Scientist: What is the target, and where does the binder sit?

Colleague: It is a DUF1318 domain-containing protein from Sphingomonas, and a nanobody is modelled against a patch of its helices and loops. Every structure and outcome here is computed rather than measured.

Scientist: Numbering runs sequentially along each chain. The target is: MIRWAGLLLAAVAGAAVAQGAYFDARAAGQVGERFDGYLGYTQVQPSPRARAQTETINIRRRALYSDLAQRRGASPSEVGITAGCTLLGRVAVGESYMLADGQWRRRSAGQPAPVPDYCTGG

The starting nanobody is: QLQLVESGGGLVQAGGSMRLSCAASGSTDFIGMGWHRQAPGKQRELVAAILGSGTYYDDSVKGRFTISRDNTKNTVYLQMNSLKVEDTAVYYCARLLDPRDFEFYWGQGTQVTVSS

Backbone model:
């Protein structure tokens, strides 16, 4: 079990749930999970609400990844990519995601969660 | 088990080029491989990585560095062009991701020194 990846997800998920705000841009596929552990935009000009929600989450994630990287002797980017493995596993049908090829995709109903092979050890 | 051997470092003038190599012995089942660097007194940073069918580059090296893999030699390369003094660091090859193991093993690395 990935102890600090689980901690990352609990902290991020808890913050989003604690606010009680529905993240409609995410449900609509306008904001999605990137392989590097951050939310990104699928549109050129996100709404002010989508931007505010996304920035709040990414600021918290950046702080968490930096703290974990320092404690583990890793880089923040490496921690973010590792956390991305778990976060991509939680991408719901209809939500957007971007793997390391830089291409935005949307999870379809027949597709398993878009966890890359490097995340499972092959 | 898995052994990673870095080579190719040295002294180079700013604007020059250098290629680092990372030869793997033992397990050939690499899924994620990357190059990191650390200068004295600075935080370790991920420079470049091969992640499945994609790649990652730190913004400071995009367009100058290229990571590649030779499947027949079980070797990962970092081609470094247009080198700058701020690229001076010890460079480490490491397996980036095993969510089950989550241990970051750093070998001795290879020194890259860029002189002005």
């Amino acid at each position: 079990m990935i102890r600090w990846a689980g901690l990352l997800l609990a902290a991020v998920a808890g913050a989003a749930v604690a606010q009680g705000a529905y993240f409609d841009a995410r449900a609509a596929g306008q904001v999605g999970e990137r392989f590097d552990g951050y939310l990104g935009y699928t549109q050129v000009q996100p709404s002010p609400r989508a931007r505010a929600q996304t920035e709040t989450i990414n600021i918290r994630r950046r702080a968490l990844y930096s703290d974990l990287a320092q404690r583990r002797g890793a880089s923040p980017s490496e921690v973010g990519i590792t956390a991305g493995c778990t976060l991509l596993g939680r991408v719901a049908v209809g939500e957007s995601y971007m793997l390391a090829d830089g291409q935005w995709r949307r999870r379809s109903a027949g597709q398993p969660a878009p966890v890359p092979d490097y995340c499972t050890g092959g | 088990q898995l052994q990673l051997v870095e080579s190719g470092g040295g002294l180079v003038q700013a604007g020059g080029s250098m290629r680092l190599s990372c030869a793997a012995s033992g397990s050939t089942d690499f899924i994620g491989m990357g190059w990191h660097r650390q200068a004295p007194g600075k935080q370790r940073e991920l420079v470049a990585a091969i992640l499945g069918s994609g790649t990652y580059y730190d913004d400071s090296v995009k367009g100058r560095f290229t990571i590649s893999r030779d499947n027949t030699k079980n070797t990962v390369y970092l081609q470094m062009n247009s080198l700058k003094v701020e690229d001076t660091a010890v460079y480490y090859c490491a397996r980036l991701l095993d969510p089950r193991d989550f241990e970051f093993y750093w070998g001795q690395g290879t020194q890259v020194t860029v002189s002005s």

Where does the Y56F/P99W variant stand relative to the start?

Colleague: Behind it in predicted binding. Binder Y56 lies against target F35 and hydrogen-bonds to target S77, while P99 meets target I2 and C119. The variant has no reliable placement. The lost hydroxyl or the bulk replacing a rigid proline could be responsible.

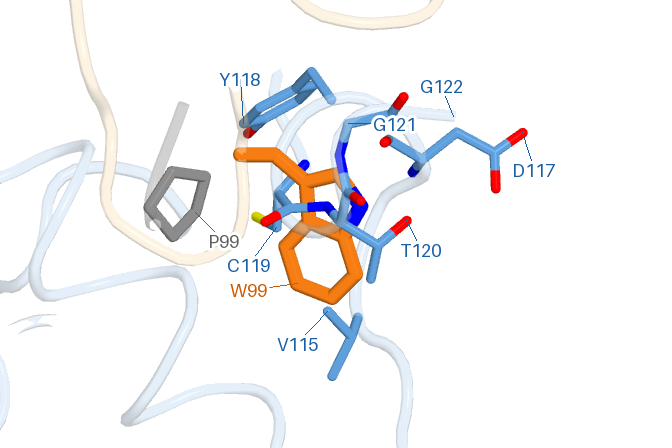
P99W overlaid on the earlier pose near target Y118 and C119, with the old side chain gray, the new one orange and the target's residues blue. Only one of the repeated predictions is pictured each time, with dashes for its possible hydrogen bonds; only those that persist from model to model count as bonds in the text.

Scientist: Does I31N/G52E hold onto the target as well as the start?

Colleague: No, it is predicted to hold less well. Binder I31 rests on target D117, Y118 and G122, and G52 grazes target Y118. The variant's pose is uncertain; perhaps polar or acidic replacements suit this patch poorly.

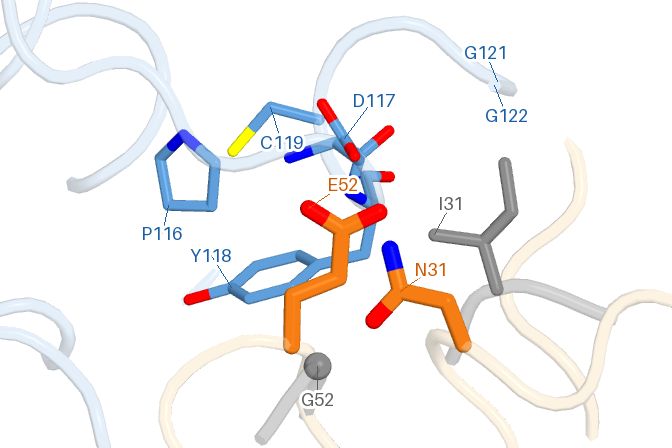
I31N/G52E overlaid on the earlier pose near target D117, Y118 and G122.

Scientist: Predict the consequence of T28I/Y56W for target engagement.

Colleague: Probably stronger engagement, making this the running best. Binder position 28 makes no lasting contact either way. W56 keeps target F35 and trades the hydrogen bond to target S77 for packing, while I31 loses its packing on target D117 and Y118. The broader ring plausibly helps, but neither mutation is isolated.

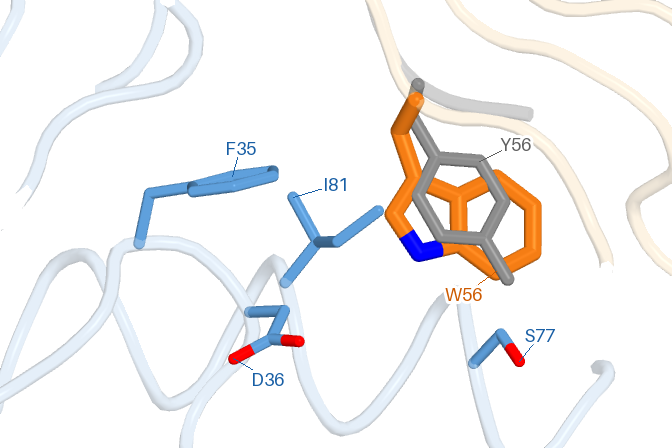
Y56W beside target F35, S77 and I81.

Scientist: If G54R/W56Y were built, would it beat the running best?

Colleague: Probably not; it would fall far short. Binder G54 skims target A100 and D101, and W56 covers target F35 and S77. No dependable pose remains. Arginine may crowd the CDR2 loop while tyrosine offers less surface.

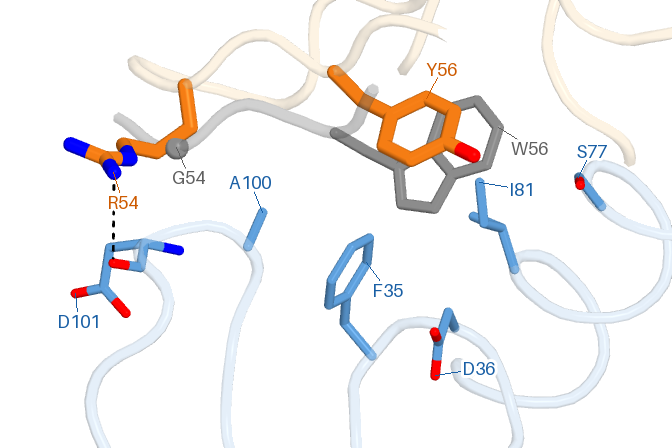
G54R/W56Y with target F35, S77, A100 and D101.

Scientist: Where does T55I stand?

Colleague: About level in predicted binding, so it is not kept. Binder T55 brushes target F35 and A100, and isoleucine brushes only the latter, suggesting a peripheral position.

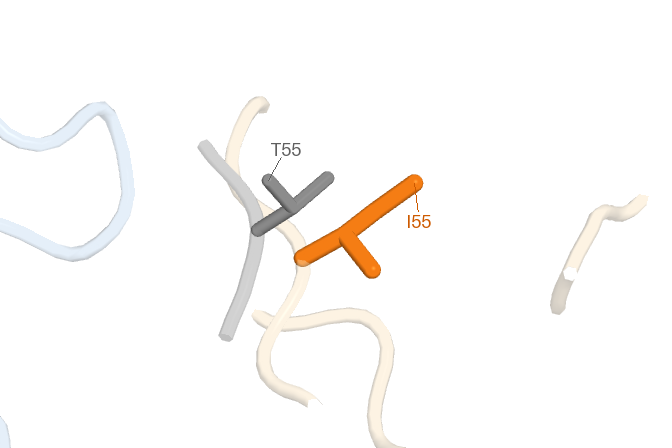
T55I, with no target residue close enough to draw.

Scientist: Does L96S/L97V hold on as well as the running best?

Colleague: No, its predicted hold is far weaker. In the binder's CDR3, L96 lightly touches target E78 and L97 sits against target T82 and Y118. The variant cannot be placed reliably, possibly because shorter side chains give up nonpolar contact.

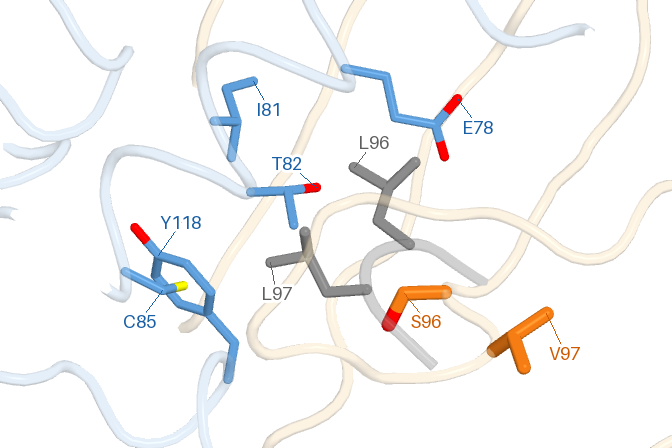
L96S/L97V overlaid on the earlier pose near target E78, T82 and Y118.

Scientist: What would L51I do to engagement?

Colleague: Probably weaken it greatly. Binder L51 nestles among target F35, I81, A100 and Y118, whereas isoleucine yields no trustworthy pose. Isoleucine is the same size but branches nearer the backbone, so this hydrophobic patch seems to select for shape.

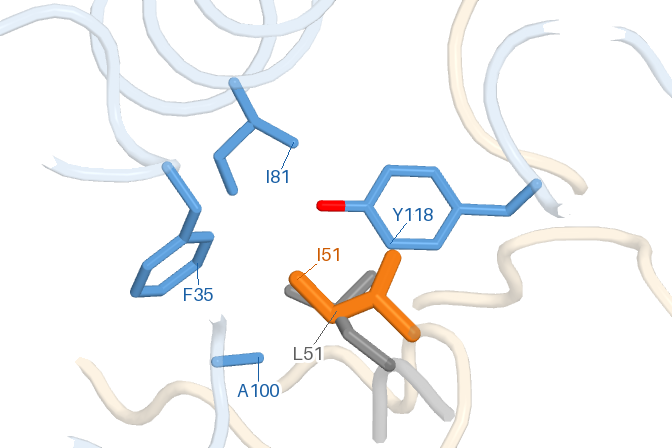
L51I among target F35, I81, A100 and Y118.

Scientist: Would F30Y/G32E beat the running best?

Colleague: Probably not; it would trail badly. Binder F30 grazes target D117, Y118 and G121, and G32 also grazes target Y118. The new pose is unresolved. Glutamate may lack room or be repelled by target D117, though the added hydroxyl could also matter.

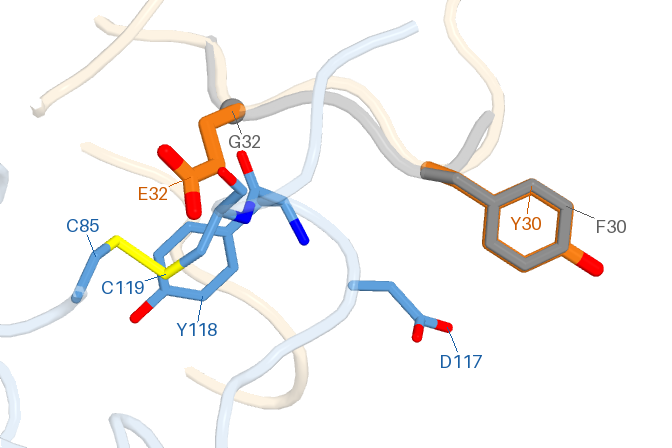
F30Y/G32E overlaid on the earlier pose near target D117 and Y118.

Scientist: Where does L51W/R95S rank?

Colleague: Far behind in predicted binding. Binder L51 occupies that hydrophobic patch and R95 just reaches target G121 and G122; the variant has no convincing placement. Tryptophan may overfill the patch, but its effect cannot be separated from losing arginine.

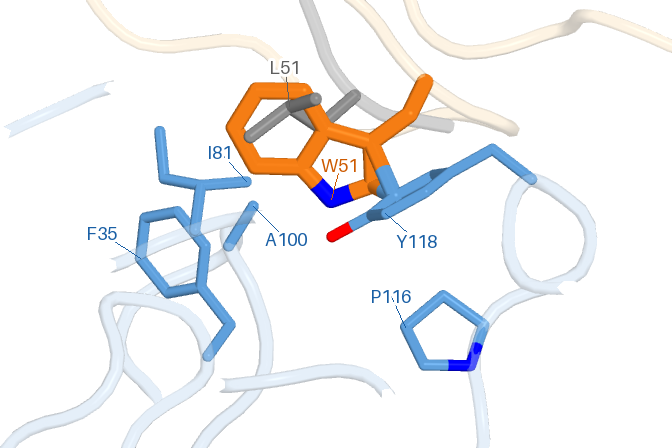
L51W among target F35, I81, A100 and Y118.

Scientist: Does F30Y/L51I keep its hold?

Colleague: No, it is expected to hold far less well. Binder F30's light contacts and L51's packing give way to an uncertain pose. L51I alone already does comparable harm, so this says little about F30Y.

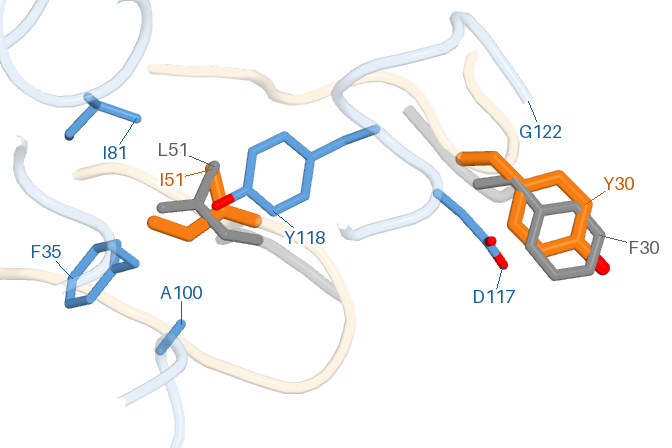
F30Y/L51I with target F35, I81, D117 and Y118.

Scientist: Predict the effect of G32L/T55I.

Colleague: Probably much weaker engagement. Binder G32 skims target Y118, T55 skims target F35 and A100, and the variant lacks a settled pose. Since T55I alone is about neutral, G32L is the likelier cause, perhaps through crowding.

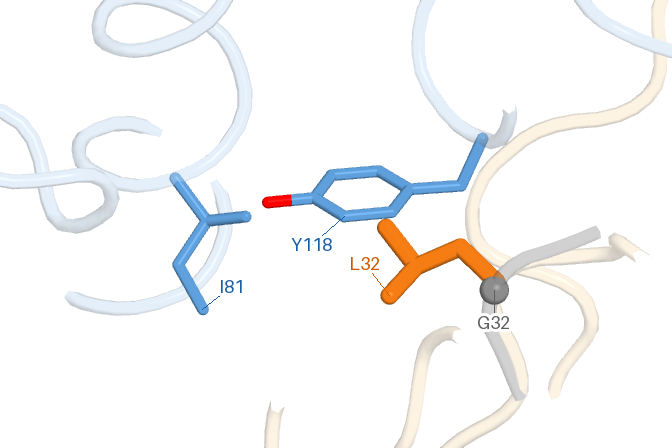
G32L overlaid on the earlier pose near target I81 and Y118.

Scientist: Would R95Y outdo the running best?

Colleague: Probably not; it would fall well short. Binder R95 only brushes target G121 and G122, yet tyrosine leaves no credible pose. Such slight contacts don't explain the large loss.

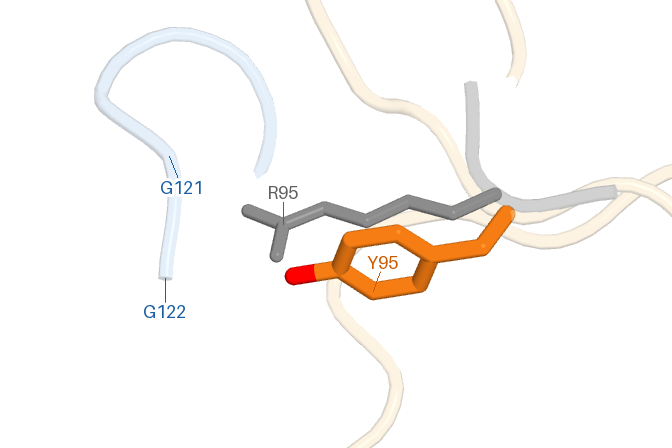
R95Y overlaid on the earlier pose near target G121 and G122.

Scientist: Where does F104Y stand?

Colleague: Ahead in predicted binding, and it becomes the running best. Binder F104 leans on target E78, whereas Y104 merely grazes target M1. Binder R95 gains a hydrogen bond to the backbone of target G121, so the benefit may be indirect.

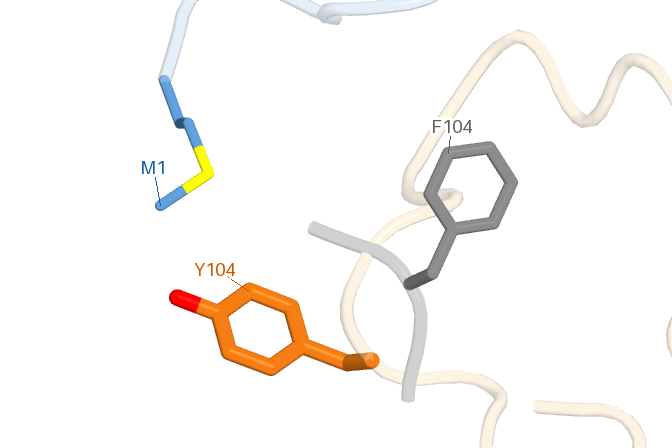
F104Y near target M1, with the old binder overlaid on the new pose.

Scientist: Does G54H hold on as well as that design?

Colleague: No, its modelled hold is much weaker. Histidine presses against target A100 and D101, which glycine only skims. The backbones of binder L97 and F102 gain hydrogen bonds to target E78 and R72, respectively, but binder R95 loses its bond and L97 leaves target Y118. Bulk here may shift the binder unfavorably despite the new contacts.

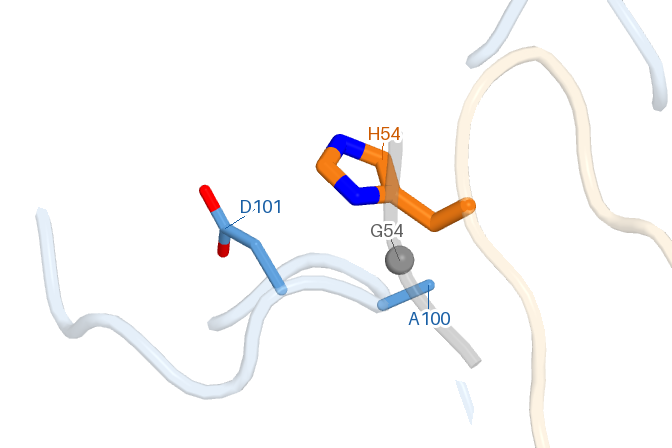
G54H beside target A100 and D101.

Scientist: What would D29S/E103K do to engagement?

Colleague: Probably strengthen it greatly, so both are carried forward. Neither position has a steady target contact before or after. Binder L97 moves from target T82 and Y118 to target E78, adding a backbone hydrogen bond there; P99 picks up target T82, and R95 loses its bond to target G121. Removing two acids and adding lysine may suit a site bearing the target's acidic E78, D101 and D117, but neither mutation can be credited alone.

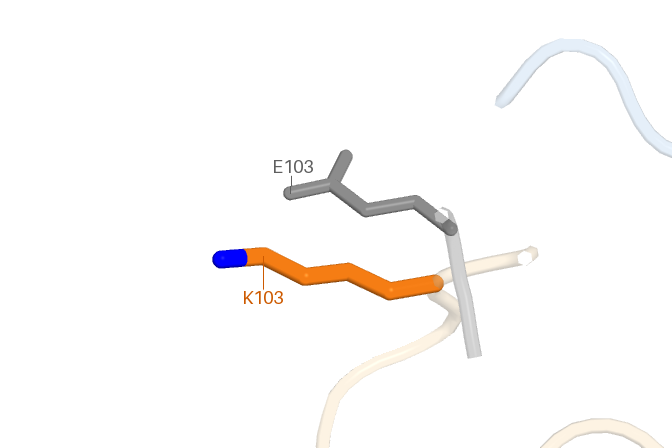
E103K, with no target residue close enough to draw.

Scientist: Would W56V beat the running best?

Colleague: Probably not; it would fall far short. Binder W56 now spans target F35, S77 and I81, while valine reaches only the first. Binder L46 shifts from target E78 to S77, and L97 regains target T82. A small hydrophobic side chain apparently cannot replace the broad ring.

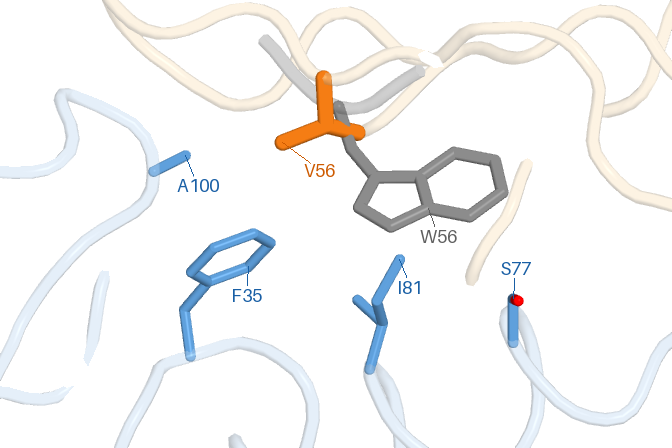
W56V beside target F35, S77 and I81.

Scientist: Which design is best overall?

Colleague: The one carrying T28I/D29S/Y56W/E103K/F104Y. Its predicted binding is far better than the start's, and its interface is modelled with confidence. Its sequence is: QLQLVESGGGLVQAGGSMRLSCAASGSISFIGMGWHRQAPGKQRELVAAILGSGTWYDDSVKGRFTISRDNTKNTVYLQMNSLKVEDTAVYYCARLLDPRDFKYYWGQGTQVTVSS

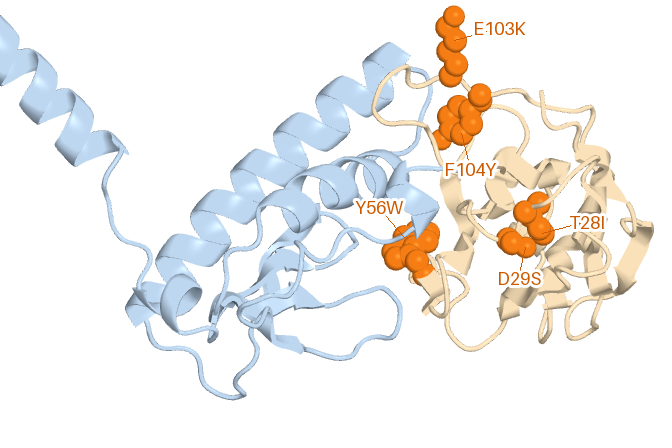
The whole final complex, target pale blue and binder pale orange, with side chains that differ from the start as orange spheres.

Scientist: So what does this target want from a binder?

Colleague: The predictions favor a hydrophobic CDR2 anchor: leucine at 51 against target F35, I81, A100 and Y118, and tryptophan at 56 across target F35, S77 and I81. In the best design, binder L46, L96, L97 and Y104 surround target E78, with hydrogen bonds from Y104 and the L97 backbone. Binder P99 meets target T82, and F102 covers target L68, R72 and T82.

In the binder, they also favor glycine at 32 and 54, arginine at 95, and less negative charge across 29 and 103 together. They disfavor reshaping L51, shrinking W56, shortening both CDR3 leucines, and adding bulk at those glycines.